The target is an EndoU domain-containing protein from Bacillaceae.

Target sequence: KTGLNLGEGKAGNDGVELGTKGTGNDSIFSKGAMKHIFHGEVNKKRNTVGYHHESMMGGKIIEVTDPPNQYGVYRAIVEIEGKGKRVPSTFFPKNWNRVQVVDAIKQVYQNKRLIKDNLYEGTLPNGMRIQMRLDSEGKVKTAYPMY

Starting antibody Fv, with each chain numbered sequentially: VH: EVKLEESGGGLVQPGGSMKLSCAASGFDSDDNSIDWVRQSPEKGLEWVAEIVDQYGESAIHYAESVKGRFTVSRDDSKSSVYLQMNSLRAEDTGIYYCSGNYFDYWGQGTLVTVSA VL: QVVLTQSPGIMSASPGEKVTITCSASSSVSEMYWFQQKPGTSPKLWIYSTSKLASGVPARFRGSGSGTSYSLTISRMEAEDAATYYCQQENPTTYTFGGGTKLEIK

The predicted pose of the binder on its target:
Amino acid sequence: KTGLNLGEGKAGNDGVELGTKGTGNDSIFSKGAMKHIFHGEVNKKRNTVGYHHESMMGGKIIEVTDPPNQYGVYRAIVEIEGKGKRVPSTFFPKNWNRVQVVDAIKQVYQNKRLIKDNLYEGTLPNGMRIQMRLDSEGKVKTAYPMY
Amino acid sequence: EVKLEESGGGLVQPGGSMKLSCAASGFDSDDNSIDWVRQSPEKGLEWVAEIVDQYGESAIHYAESVKGRFTVSRDDSKSSVYLQMNSLRAEDTGIYYCSGNYFDYWGQGTLVTVSA
Amino acid sequence: QVVLTQSPGIMSASPGEKVTITCSASSSVSEMYWFQQKPGTSPKLWIYSTSKLASGVPARFRGSGSGTSYSLTISRMEAEDAATYYCQQENPTTYTFGGGTKLEIK
């Protein structure tokens, strides 16, 4: 929140609750969803996909095509692992940490509605819309905000 | 199984318009593309336009030679992609292929002839 | 914009002969793709990611190169290899094909 890390506002051996709160195998997320959303990946079709929140590693912004809107959502042409992505990415606010992104997705998951096929959409209380792709077990494969 | 079939080609005068269809089925809903590629004896293969979808987000790209004149659209209910071609020129003559899944699959092509 | 120049434009090879077709890029590219097309048929993806053979492509084919210089090699020409070969590269928003190399059997 204050530019702090995911799920941690302070250090300590107590550890932060994680994995079991929607970031692990028992969560609403499919295996690989976190990599897809936060780092992007090269898929089985040899294409670069994903990358919806800036991280310290993984993707690079090549050109911002749509500046941050009232929700802080923006769009950009990106490169993942040295290869350009053919679809511009829509990003969650840069000033959010990973926990805030995950929590936003979990919140809209609870009130999502089907758009088509395996694509769903929900809306946060502040009006930001978030779309999600679900797998056959109903788990989130990826999610991104709408600009 | 991916299947692609083009239609809509024919003879048209310079300055005219024509709409091509690509019936496209069997594609992965999470990551797919349809690309239009044309071929003439003079230029060989020439990429024209693309519609690509990745996990709910999409993009349409055009070759510089057709920007402003050609428009790609999609109708998911008919499993079809269209290429609307306006302000046609003799240089647009050729066999038009739709190609799918990043060029893994190709239709048979449809001939477009732009001639006075 | 990247321009791909293929060489030669046309060539003939006898059965068993080694064939090399080249593709030069006007600026550095990260990988190259190759397509085969026989008369009266649609193109087929032949080599992807510079060196990987598409499904069903005979092992006598090889792709190689980096930067601005790429090639397709056939270790021993066979009659069925007579075709036109196109190289292709991609940018984030476009694709470019080379002009093609027509390979004929002697």

All structures and outcomes here come from computational prediction, and nothing has been measured in a laboratory.

The first step combines heavy S58D, light E31K and light T94R. Heavy S58 and light T94 graze target V87 and R86, respectively, while light E31 forms a salt bridge with target K83. The variant comes out far behind the starting design in the prediction, and no reliable pose emerges. Placing positive charges near K83 and R86 plausibly causes repulsion, although no substitution can be blamed individually.

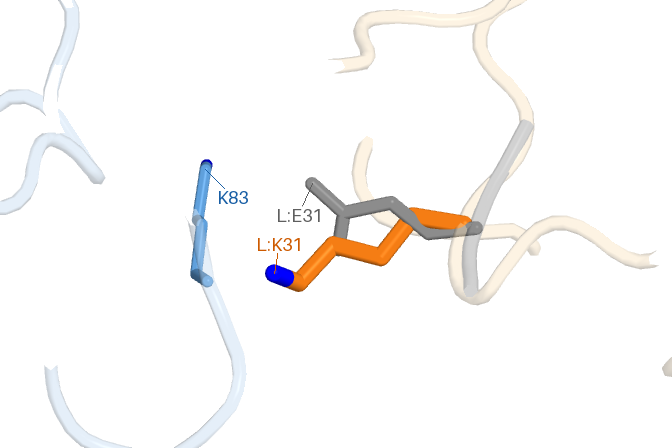
Light E31K is overlaid on the earlier pose near target K83, with the old side chain gray, the new one orange and target residues blue. Throughout, dashed lines are the polar contacts of just the one model drawn; some don't hold up in repeat predictions, and the text doesn't count them.

Light Y95N replaces a CDR-L3 tyrosine that lies against target R86 and hydrogen-bonds to it. The change is predicted to be tolerated, without displacing the incumbent. Asparagine hardly reaches R86, but heavy V52 now rests against that arginine and light Y33 bonds to target R46, which may compensate.

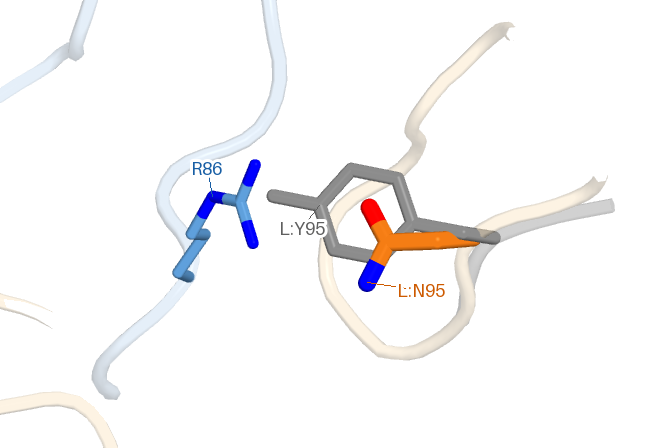
Light Y95N is shown with target R86.

The next step joins heavy D30T, heavy D104R and light Y48F. Heavy D30 pairs with target R133 and K141 and hydrogen-bonds to N118; heavy D104 pairs with target R46, against which light Y48 rests. Predicted affinity is lower, and the set is discarded. Phenylalanine preserves the R46 contact, but threonine merely leans on R133, and the new arginine engages target K45, which loses its salt bridge to heavy D28. Removing acids from a basic surface is the likely cost, though the individual effects cannot be separated.

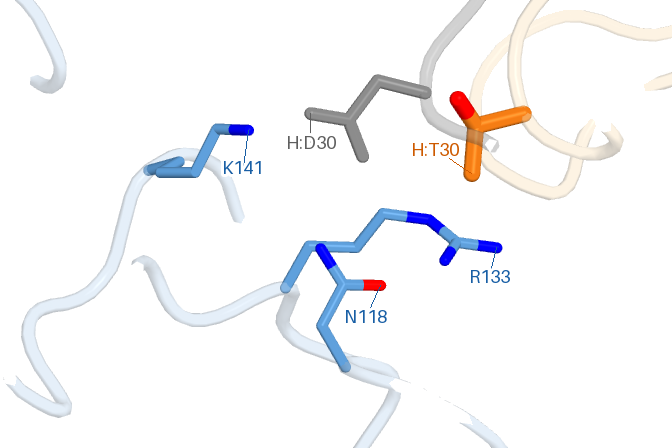
Heavy D30T is shown with target N118, R133 and K141.

Heavy D104E lengthens the CDR-H3 acid paired with target R46. The prediction is essentially unchanged, so the starting design stays. Glutamate holds no persistent target contact, suggesting that this salt bridge contributes little by itself.

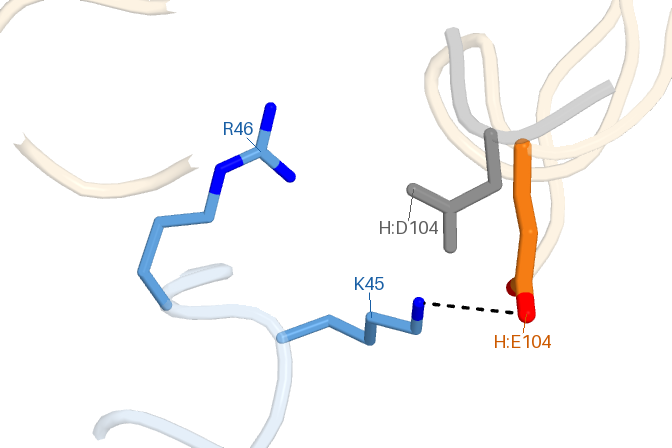
Heavy D104E is shown with target K45 and R46.

Light P92Y alters a CDR-L3 proline that only brushes target G84, K85 and R86. The result is a predicted gain, and the variant becomes the incumbent. Tyrosine lies against target I62, I77 and G84, and light T94 gains a backbone hydrogen bond with R86. Covering the hydrophobic isoleucines probably outweighs the loss of the salt bridge between light E90 and R86.

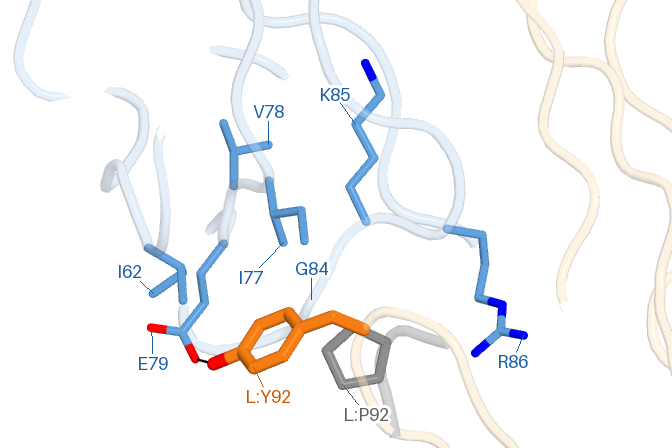
Light P92Y is shown with target I62, I77, V78, E79 and G84 to R86.

In CDR-H2, heavy Q54E charges a side chain that sits against target V49 and V87 and hydrogen-bonds to the T48 backbone. It comes out level with the incumbent in the prediction and is not retained. Glutamate keeps the valine contacts, bonds to the backbone of target G50 instead, and pairs with K85. The cost of partly burying a charge may cancel the benefit of that pairing.

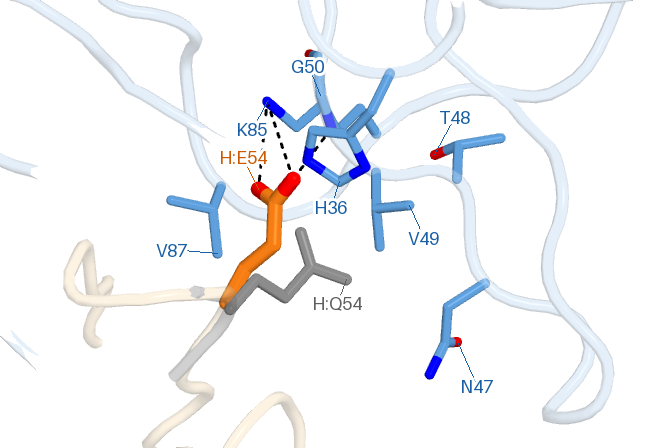
Heavy Q54E is shown with target H36, N47 to G50, K85 and V87.

Heavy E57L replaces a glutamate that hydrogen-bonds to target T90 and rests on Y144. This variant is inferior by the score and is dropped. Leucine still meets Y144, but the T90 bond disappears, as does the backbone bond from heavy G56 to Y144. In this setting, the nonpolar contact apparently fails to repay those losses.

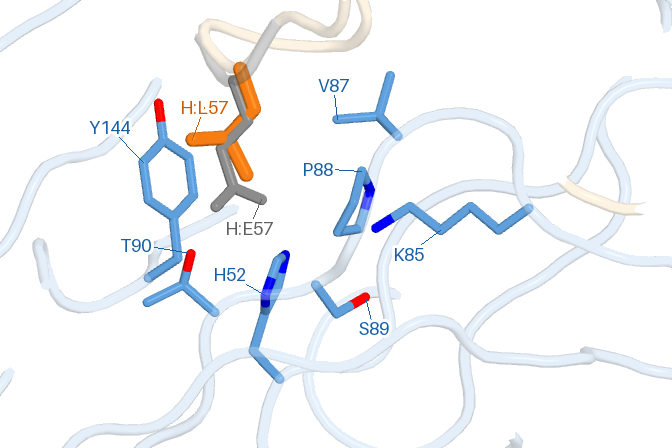
Heavy E57L is shown with target H52, K85, V87 to T90 and Y144.

Heavy Y102L changes a CDR-H3 residue whose ring contacts target N47 and whose backbone bonds to R46. The substitution is predicted to be damaging, leaving the incumbent in place. Leucine keeps the backbone bond but lies against target R46 and R86 instead of N47. Heavy G56 and E57 also lose contact with target Y144, and light Y92 with I77, so the flat ring may help seat the wider interface.

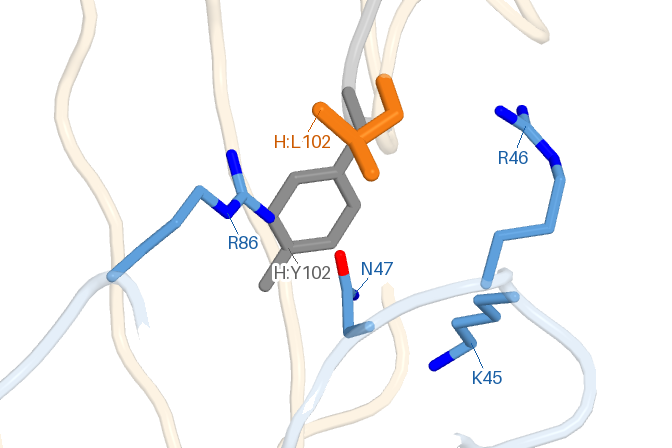
Heavy Y102L is shown with target K45, R46, N47 and R86.

Heavy S29D, heavy G56L and light Y95F enter together. Heavy S29 skims target R133, heavy G56 bonds through its backbone to Y144, and light Y95 rests on R86. A large predicted loss follows, and none is kept. Aspartate pairs with target K45 and phenylalanine stays on R86, while leucine meets L119 and the Y144 bond is lost. Heavy D30 gives up target N118 and K141 and approaches the like-charged D117, and heavy Y55 leaves H36. A bulky replacement for glycine could shift the loops this way, but so might the added acid.

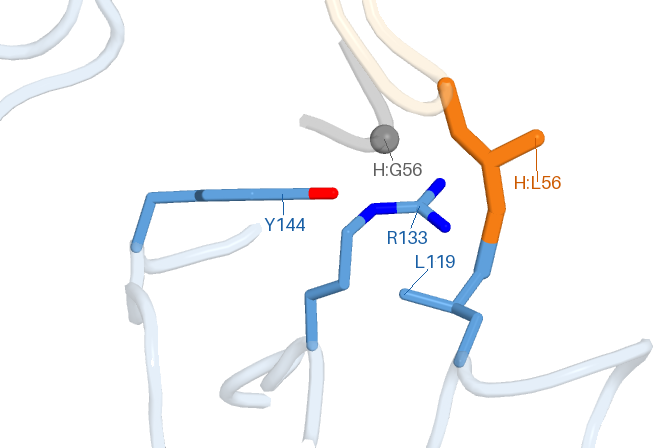
Heavy G56L is shown with target L119, R133 and Y144.

Heavy N101D converts an amide that hydrogen-bonds to target K45 into an acid. Predicted affinity stays about the same, as a result of which the incumbent remains. A salt bridge to K45 forms, but neighboring heavy Y102 loses its backbone bond to target R46, perhaps an even exchange.

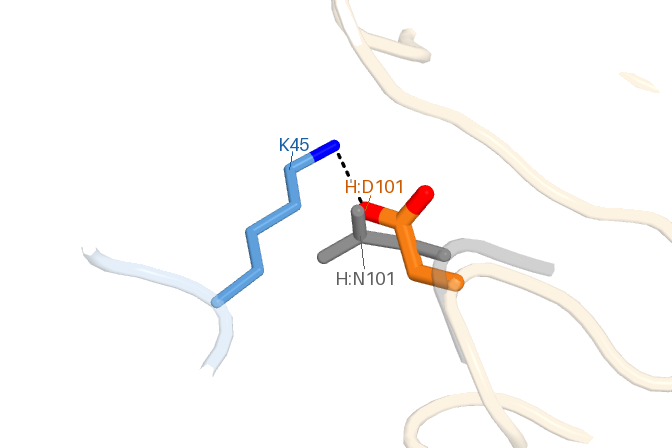
Heavy N101D is shown with target K45.

Another step unites heavy D53Q, Q54E and E57L. D53 has no lasting target contact, Q54 meets target T48, V49 and V87, and E57 meets T90 and Y144. The combination comes out ahead in the prediction, and all three substitutions are carried forward. Heavy Q53 only grazes V87, E54 again engages G50 and K85, and L57 now reaches target M146 as well as Y144. Heavy Y55 trades its V49 contact and its backbone bond with Y144 for packing against that tyrosine.

Alone, Q54E made no difference and E57L was a predicted loss, so their value seems to depend on context. Removing the neighboring acids may let the loop accommodate E54 and settle differently, but D53Q is never examined separately and cannot be given the credit.

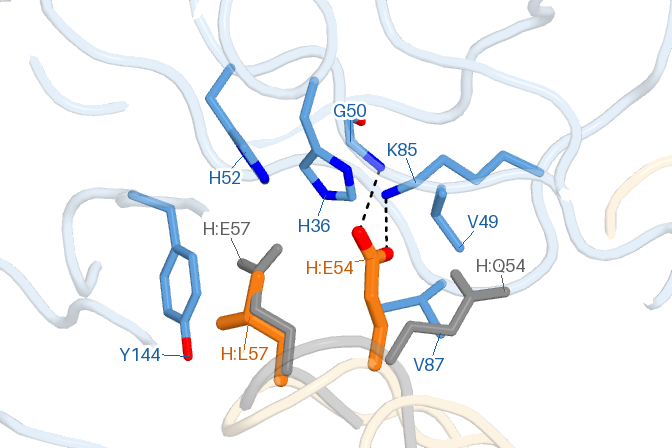
Heavy Q54E and E57L are shown with target H36, V49, G50, H52, K85, V87 and Y144.

Light Y92G removes a side chain that covers target I62, I77 and G84 and, in this incumbent, hydrogen-bonds to E79. Predicted affinity is much lower, so tyrosine stays. Only the position's backbone bond to target R86 survives, and heavy L57 loses M146. Together with the proline comparison, this suggests that the tyrosine side chain is an anchor, although glycine may also loosen the loop.

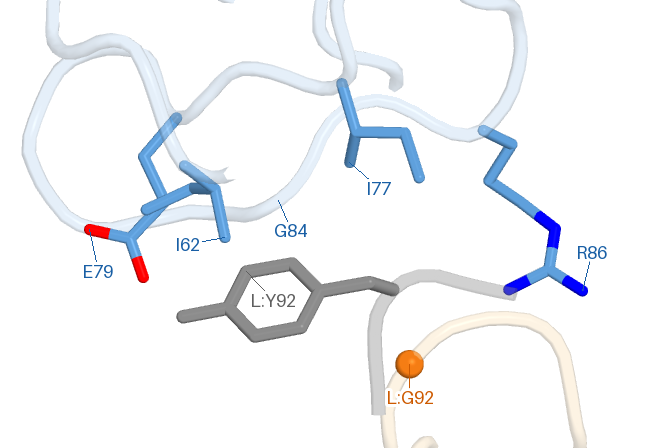
Light Y92G is shown with target I62, I77, E79, G84 and R86.

Heavy A59L enlarges a CDR-H2 residue in slight contact with target R86, V87 and P88. It is predicted to be severely damaging and is rejected. With no dependable pose, contacts cannot explain the result; there may simply be too little room for leucine.

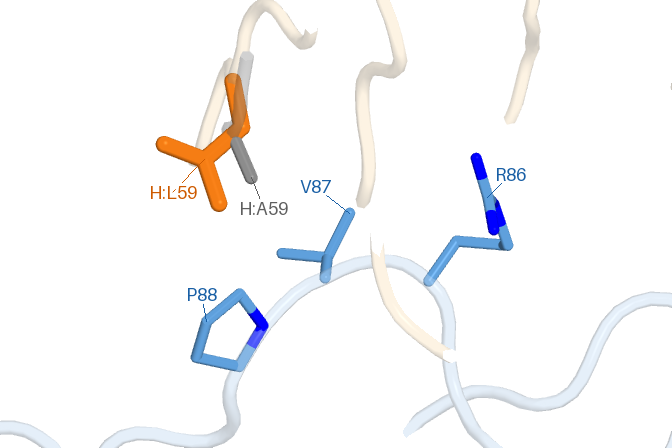
Heavy A59L is shown with target R86, V87 and P88.

Heavy Y102F removes the hydroxyl from a residue that now lies against target N47 and R86 and bonds through its backbone to R46. The variant is superior by the score and becomes the incumbent. Phenylalanine retains N47 and the backbone bond while exchanging R86 for target K45. Given the earlier result with leucine, the site appears to favor an aromatic ring and to have no need of the hydroxyl.

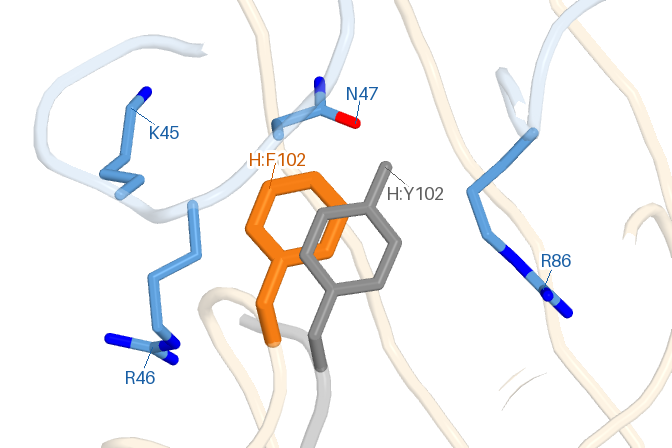
Heavy Y102F is shown with target K45, R46, N47 and R86.

The best design carries heavy D53Q, Q54E, E57L and Y102F with light P92Y. It comes out far ahead of the start in the prediction, with a confidently modelled interface.

Final sequence: VH: EVKLEESGGGLVQPGGSMKLSCAASGFDSDDNSIDWVRQSPEKGLEWVAEIVQEYGLSAIHYAESVKGRFTVSRDDSKSSVYLQMNSLRAEDTGIYYCSGNFFDYWGQGTLVTVSA VL: QVVLTQSPGIMSASPGEKVTITCSASSSVSEMYWFQQKPGTSPKLWIYSTSKLASGVPARFRGSGSGTSYSLTISRMEAEDAATYYCQQENYTTYTFGGGTKLEIK

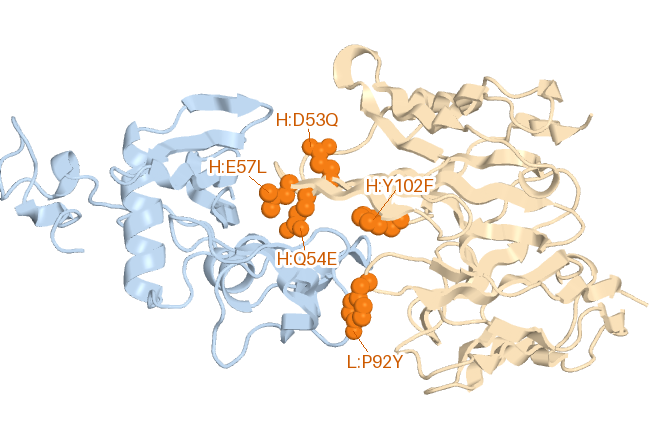
The whole final complex is shown with the target pale blue, the binder pale orange and the side chains that differ from the start as orange spheres.

Against this target, the predictions favor aromatic anchors set among acids that complement a basic surface. The clearest preferences are tyrosine at light 92, over target I62 and I77, and phenylalanine at heavy 102, against target K45 and N47. In CDR-H2, heavy Y55 lies against target H36, R133, T142 and Y144, and heavy Q53, E54 and L57 are favored as a set.

The modelled charge pairs link heavy D28 and D31 to target K45, heavy D30 to R133 and K141, heavy E50 and light E90 to R86, and light E31 to K83. A new salt bridge alone brings no predicted gain, and light 95 and heavy 104 allow some variation. The predictions argue against shrinking light 92, placing leucine at heavy 59 or 102, and introducing heavy L57 on its own. Less certainly, because these changes appear only in combinations, they discourage bulk at heavy 56 and the replacement of interface acids with neutral or basic residues at heavy 30 and light 31.